# Designing a minibinder for a Burkholderiales DUF4123 protein

A methionine marks this site on the target, a DUF4123 domain-containing protein from Burkholderiales. It lies on a strand, near a hydrophobic stretch of helix and several aspartates.

Target sequence: MTAQVEEYLNARQQQTAYPLRLYGLVDGLLYAEGVAGVSLSRSSCCIALFDGTADEALANAGPWLLDCSADRDGHMPALQRMGDSALGCIWIISSYAPEDLAAALRARLDVRMPNGTTALLRYYDARITDDITALLDPAQRAAFFAPVQDWLTQRDGELTRIYQTHGA

Starting 71-residue binder: LEELKGYTREEENLRVIAYPNLRTGLFNAFIAIKWKDKSGKEREVQITLFDITSTKQIDEAVAYLRSLINR

Folding the sequences together gives this model.
Amino acid sequence: MTAQVEEYLNARQQQTAYPLRLYGLVDGLLYAEGVAGVSLSRSSCCIALFDGTADEALANAGPWLLDCSADRDGHMPALQRMGDSALGCIWIISSYAPEDLAAALRARLDVRMPNGTTALLRYYDARITDDITALLDPAQRAAFFAPVQDWLTQRDGELTRIYQTHGA
Amino acid sequence: LEELKGYTREEENLRVIAYPNLRTGLFNAFIAIKWKDKSGKEREVQITLFDITSTKQIDEAVAYLRSLINR
């Protein structure tokens, strides 16, 4: 089943005129609970999205973006174990480089409530991602998914498409 | 601020936990709301409010989220 998301990427790449990259997105706290003996470390391929934000002190337990195109063997085994579990993982297919996708995802973490408070949107939890994005109106949904070609979840081994653009 | 110390709510489809933000001296609140959509599917949303001063801000956020759920 580790090939399932790679087969998906290969099919999408054949439909797309520009290079696509594969990313994993995980909740750092759930990752620590779900993947024994493997910890996340910051690198060019492993980005804590709370770094550089008001939530930086919580970054290890926040959302992490993992570049599976640049570091397949470093990330895929653990992400597949998450995807086989009930906790799940998120796969993102995007033409963005890791820094650009991380910046775009960071910008989507905080939302302004009507009463003026700022809220963290927990879109990075695979169990509730679809439910959260379903609350967005059509214009907000289009803006939310603008940086990605595909947004997938994998839980209990089942790969599910949450969002897909048309090809290039 | 006093009302937020130790504040929790747990109801059938609503869970709230307020906790201090040590950087600001204010509070954050975790809010989880569950519902069944029109097709009967179980759904859930989770947010965290930052730097609140009263439980009224929690109530307003819950009401807003419920209005989106029921649209």

All structures here are computed, as is every verdict on whether an edit strengthens, weakens or preserves binding.

The binder's fourth strand initially pairs with the target, its Thr48 and Phe50 making backbone hydrogen bonds to target Leu120 and Thr118. Binder Ile47 and Tyr64 cover the methionine, Met113. Each variant is built on the baseline, the best design so far. Edited positions always belong to the binder.

## I47W + A61Y + Y64F

For this variant, predicted affinity falls sharply below the baseline's, and no reliable pose emerges. Ile47 normally rests against target Met113 and Ala119, with Ala61 just grazing Met113. Large rings at both positions may crowd the methionine, although Tyr64's lost hydroxyl could also matter.

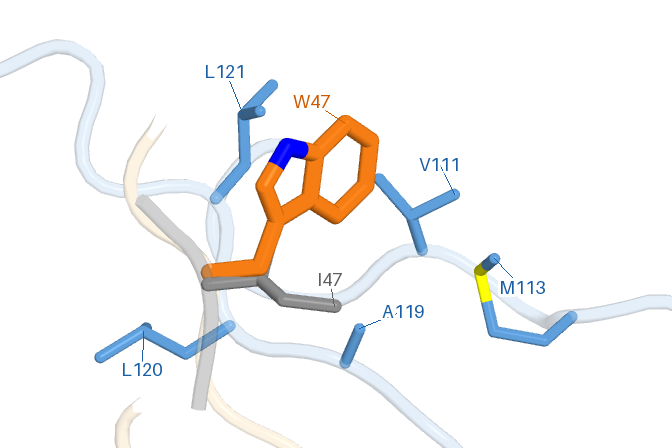
I47W beside target Met113, Ala119 and Leu121, with the old side chain gray, the new one orange and target residues blue. Here and below, any dashes link polar atoms that lie close in one sampled model; the text goes by what most predictions agree on, which may be fewer bonds.

## F30L + I47T + Y64L + L68M

Once these edits are made, the binder is expected to grip far more loosely, and its placement becomes uncertain. Phe30 and Leu68 have little or no target contact. Polar threonine at 47 and leucine in place of the ring at 64 plausibly thin the cover over target Met113.

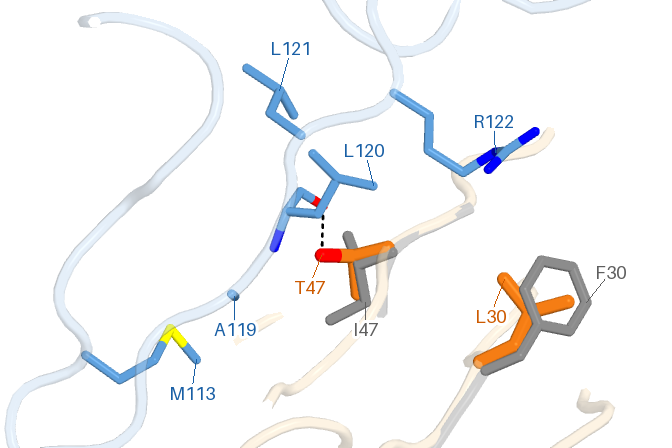
I47T and F30L, with target Met113, Ala119 and Leu120.

## F30Y + W35K + E42Y

Consider this combination: modelled affinity is greatly lowered, with no convincing complex. Trp35 lies against target Leu135, and lysine would bring a charge to that nonpolar surface. The other replaced residues hardly reach the target, so contacts say little about their role.

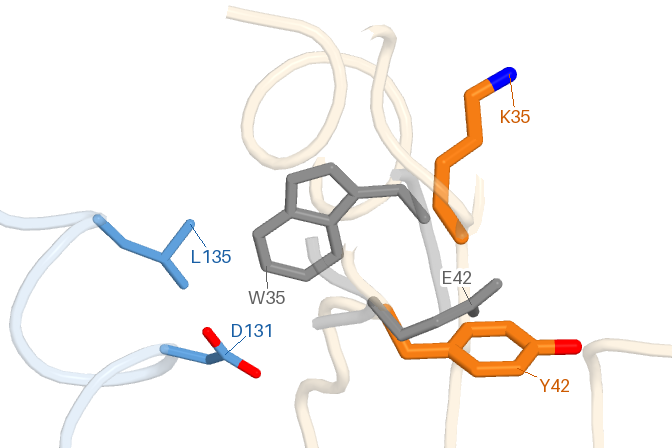
W35K and E42Y, with target Asp131 and Leu135.

## R43N + E44R + Q46S

In predicted binding, this is a long step backward, leaving the pose unresolved. Asparagine cannot reproduce Arg43's salt bridges to target Asp130 and Asp131, and serine is probably too short for Gln46's hydrogen bond to target Arg122. Arginine also reverses the charge at 44, beside target Ile128.

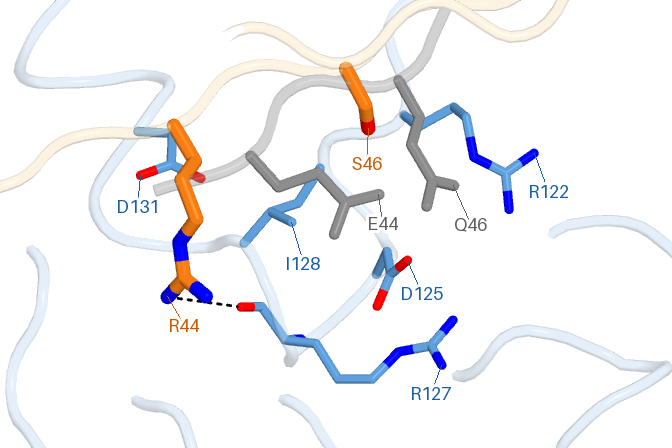
E44R and Q46S, with target Arg122, Ile128 and Asp131.

## W35F + V45P + A61P + R71D

Computed affinity drops steeply for this variant, which finds no dependable pose. Trp35, Val45 and Arg71 all touch target Leu135 in the baseline. Proline lacks a backbone NH, so placing it in both the binding strand and the helix may damage the fold itself.

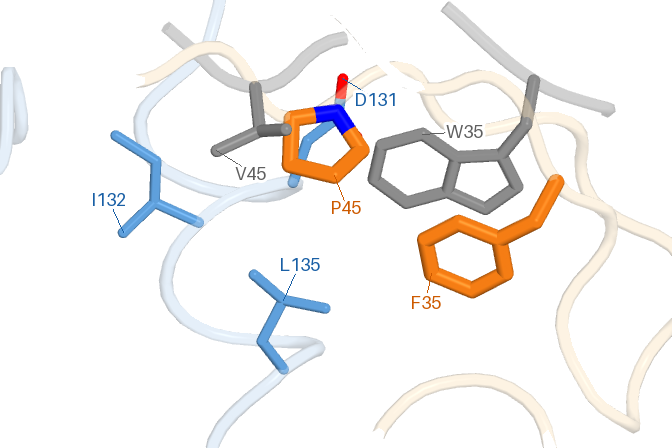
V45P and W35F, with target Asp131, Ile132 and Leu135.

## E44D + A61S + L68H

With these edits, the binder should hold much more weakly, according to a prediction that yields no clear pose. Aspartate shortens the side chain lying against target Ile128. Ala61 and Leu68 only brush the target, so their polar replacements may instead unsettle the binder's helix. The starting design remains the baseline.

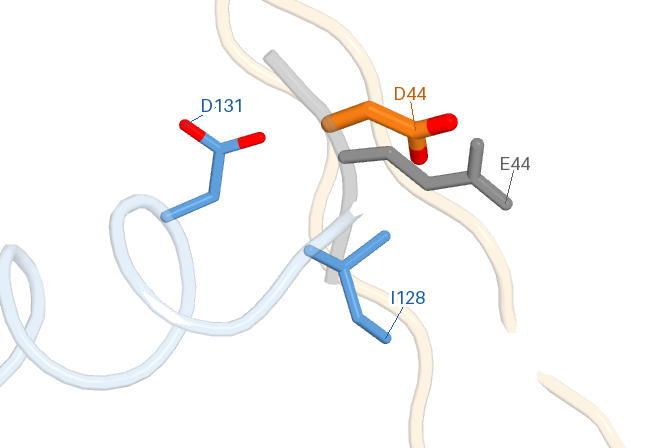
E44D, with target Ile128 and Asp131.

## E42R + E44A + Q46D

Here the predicted affinity is raised. Asp46 forms a salt bridge with target Arg122 where glutamine made a hydrogen bond. Ala44 keeps the backbone bond to target Asp131, though both positions give up contact with target Ile128. Arg42 has no steady partner, but its charge may suit the acidic surface nearby. No edit can be credited alone, and all three enter the baseline.

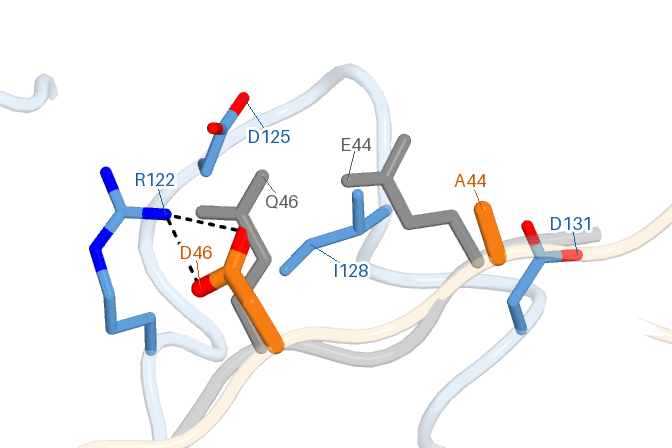
Q46D and E44A, with target Arg122, Ile128 and Asp131.

## A44L + I47V + E60R

For modelled binding, this set is a major setback, with no trustworthy pose. Valine trims Ile47, whose contact with target Met113 is already light in this baseline. Arginine replaces Glu60, which hydrogen-bonds to target Asn115, and leucine adds bulk at 44. Any of these could contribute.

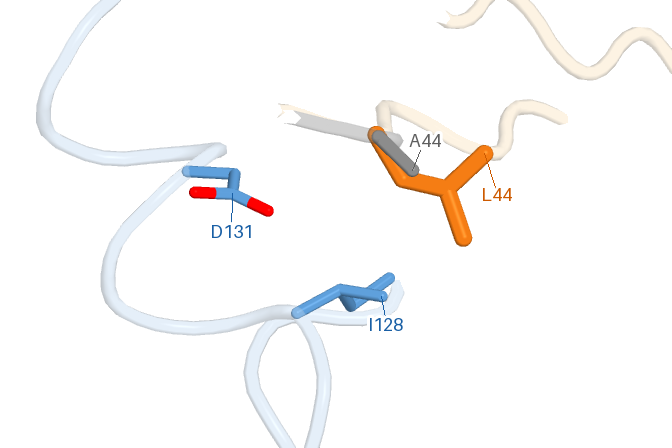
A44L, laid onto the earlier design's pose, with target Ile128 and Asp131.

## W35H + D46Q + F50R

Predicted affinity rises for this variant. Arg50 keeps phenylalanine's backbone bond to target Thr118 and its packing on Thr118 and Leu120, while adding salt bridges to target Asp55 and Asp110. These may outweigh the losses: His35 no longer holds target Leu135, and Gln46 trades the Arg122 salt bridge for contact with target Ile128. This becomes the baseline.

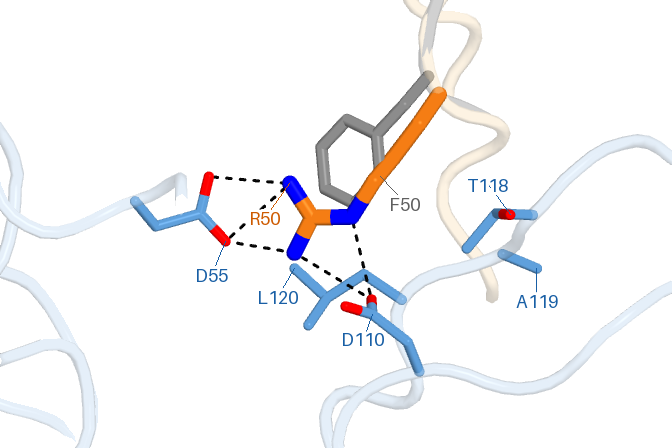
F50R, with target Asp55, Asp110, Thr118 and Leu120.

## K41H + A44V + R71N

After these edits, the computed grip is far looser and the docking uncertain. Mostly neutral histidine is a poor substitute in Lys41's salt bridge to target Asp130, and asparagine may not reach the target Leu135 backbone as Arg71 does. Valine's effect at 44 is unclear.

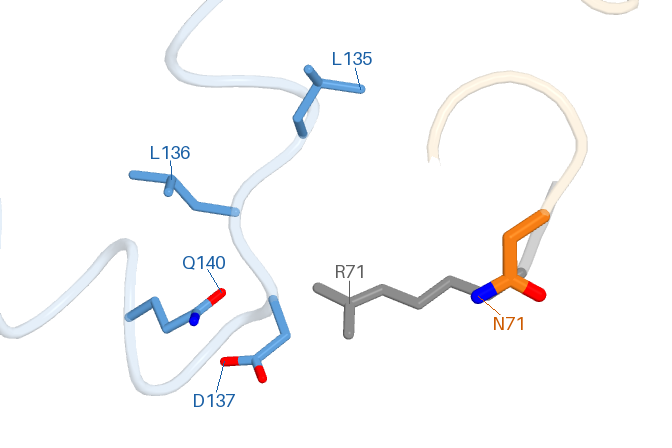
R71N, with target Leu135, Leu136 and Asp137.

## K41Y + R43K + R50Y + Y64R

With this combination, expected affinity is much lower, and no pose is well supported. The tyrosines remove charges that pair with target Asp130, Asp55 and Asp110, while Lys43 conserves its charge. Arg64 replaces a ring covering target Met113 and Pro114, probably a poor match for those nonpolar residues.

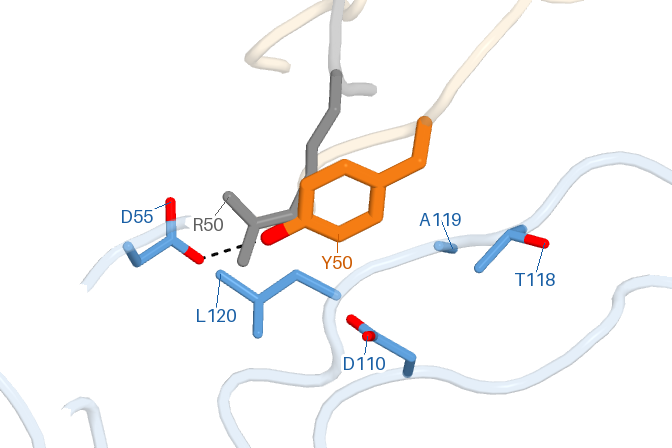
R50Y, with target Asp55, Asp110 and Thr118.

## I47F + T48S + A61S + L68I

In binding terms, this is a large predicted loss. Phe47 contacts target Leu121 and Leu135 instead of Met113 and Ala119, suggesting that the ring does not fit isoleucine's place. Ser48 preserves the backbone pairing, Ser61 still only skims the target, and Ile68 settles against target Leu135. Binder Leu65 now touches Met113, but the new contacts evidently do not compensate.

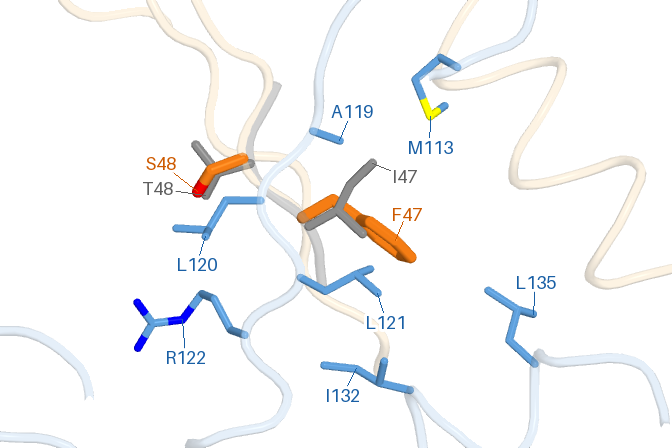
I47F and T48S, with target Met113, Ala119, Leu121 and Leu135.

## V45M + R50A + I69S

Modelled affinity falls heavily for this variant, whose binding mode is unresolved. Alanine offers neither Arg50's salt bridges nor much packing surface. Methionine replaces the compact, strand-favoring Val45 against target Leu135, and serine makes the marginal contact at 69 polar.

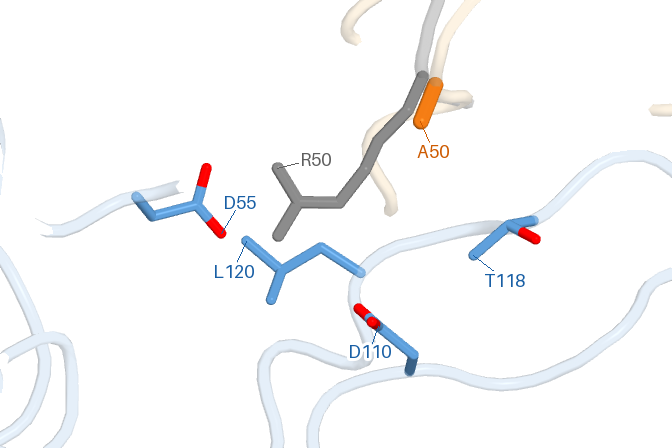
R50A, with target Asp55, Asp110 and Leu120.

## L49I + R50L + E60V

Once these edits are in place, the binder is predicted to hold far less tightly, without a credible pose. Leu50 cannot pair with the target's aspartates, and Val60 cannot make Glu60's side-chain hydrogen bond to target Asn115. Leu49 has only glancing contacts, so the polar losses look the likelier cause.

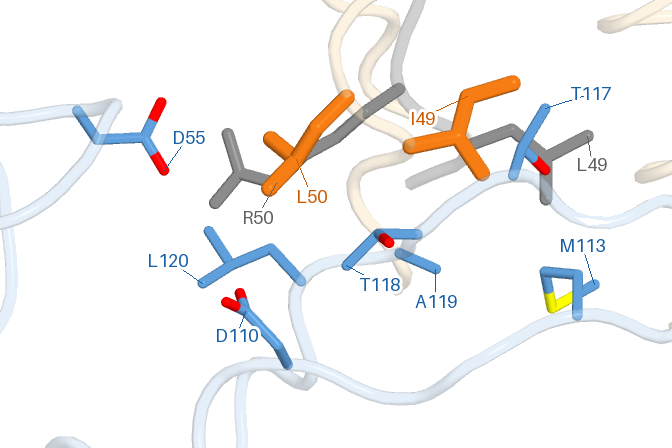
R50L and L49I, with target Asp55, Asp110 and Thr118.

## A44K + I47T + R71N

Taken together, these edits markedly lower computed affinity. Thr47 hydrogen-bonds to the target Leu120 backbone but gives up packing on Met113 and Ala119, probably an unfavorable exchange. Asn71 loses steady contact with the target, and Lys44 merely retains the backbone bond to target Asp131.

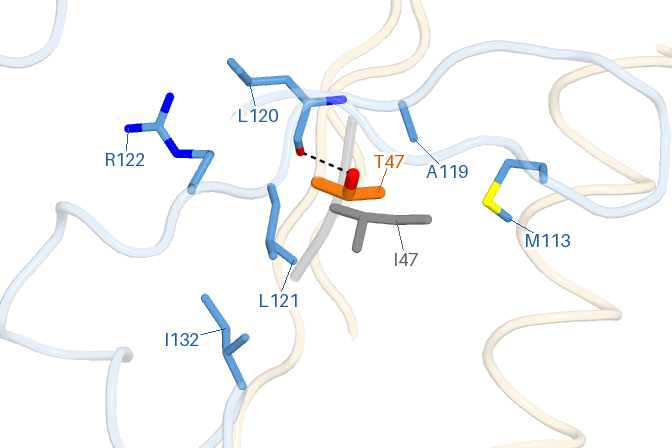
I47T, with target Met113, Ala119 and Leu120.

## T8V + H35W + A44E + R50Y

In predicted binding, this is neither a gain nor a loss. Trp35 and Glu44 recover packing on target Leu135 and Ile128, while Val8 makes no steady contact. Tyr50 packs along the target strand and hydrogen-bonds to target Asp55, but lacks arginine's salt bridges. These effects may cancel, and the baseline stays unchanged.

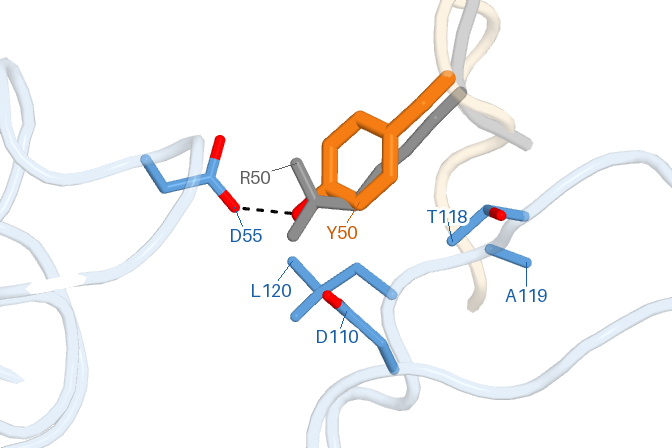
R50Y, with target Asp55, Asp110, Thr118 and Ala119.

## H35W + R43K + A44E + T55K

For this variant, predicted affinity rises, and the edits are kept. Trp35 and Glu44 again meet target Leu135 and Ile128, this time with Arg50 present. Binder Val45 regains target Ile132, and Gln46 bonds to target Arg122. Lys43 keeps a salt bridge to target Asp131, although both it and Lys41 let go of Asp130. Binder Lys55 has no steady contact. Restored packing alongside Arg50 is a plausible explanation, but the new lysines may contribute.

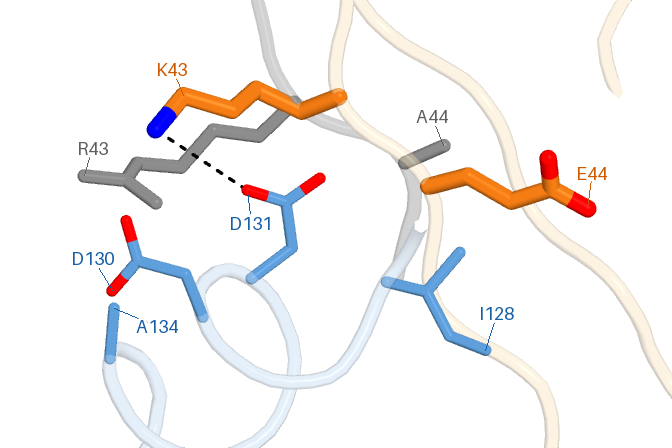
R43K and A44E, with target Ile128, Asp130 and Asp131.

## What this target wants from a binder

The last variant is the best overall, with a confidently modelled interface and far stronger predicted binding than the start. Its net changes are E42R + R43K + F50R + T55K.

Final sequence: LEELKGYTREEENLRVIAYPNLRTGLFNAFIAIKWKDKSGKRKEVQITLRDITSKKQIDEAVAYLRSLINR

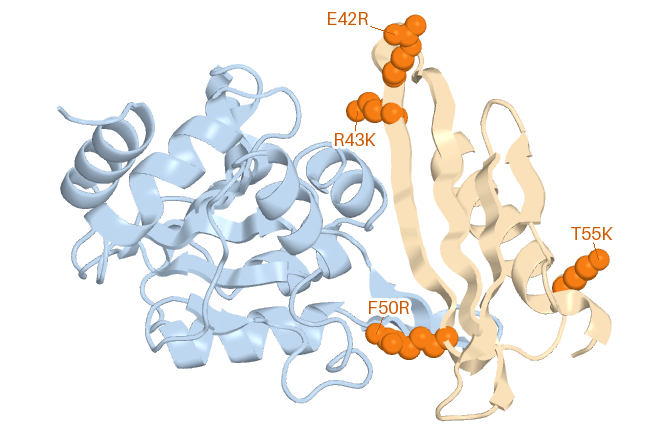
The final complex, with the target pale blue, the binder pale orange and side chains that differ from the start as orange spheres.

Because edits always came in groups, individual preferences are inferences. The predictions favor a binder strand paired through positions 48 and 50 with target Leu120 and Thr118. Ile47 and Tyr64 cover target Met113, and every variant replacing either fares much worse. Trp35, Val45 and Leu68 supply nonpolar contact with target Leu135, though an improved design can lack the tryptophan.

Around this core, the predictions favor arginine at 50 for target Asp55 and Asp110, with tyrosine tolerable in one combination. They also favor a positive residue at 43 for target Asp131, glutamine or aspartate at 46 for target Arg122, and Glu60 for target Asn115. Glutamate at 44 adds packing on target Ile128, although alanine is accepted. They argue against resizing Ile47 or making it polar, putting alanine or leucine at 50, replacing Ala61, and introducing proline into the binding strand or helix.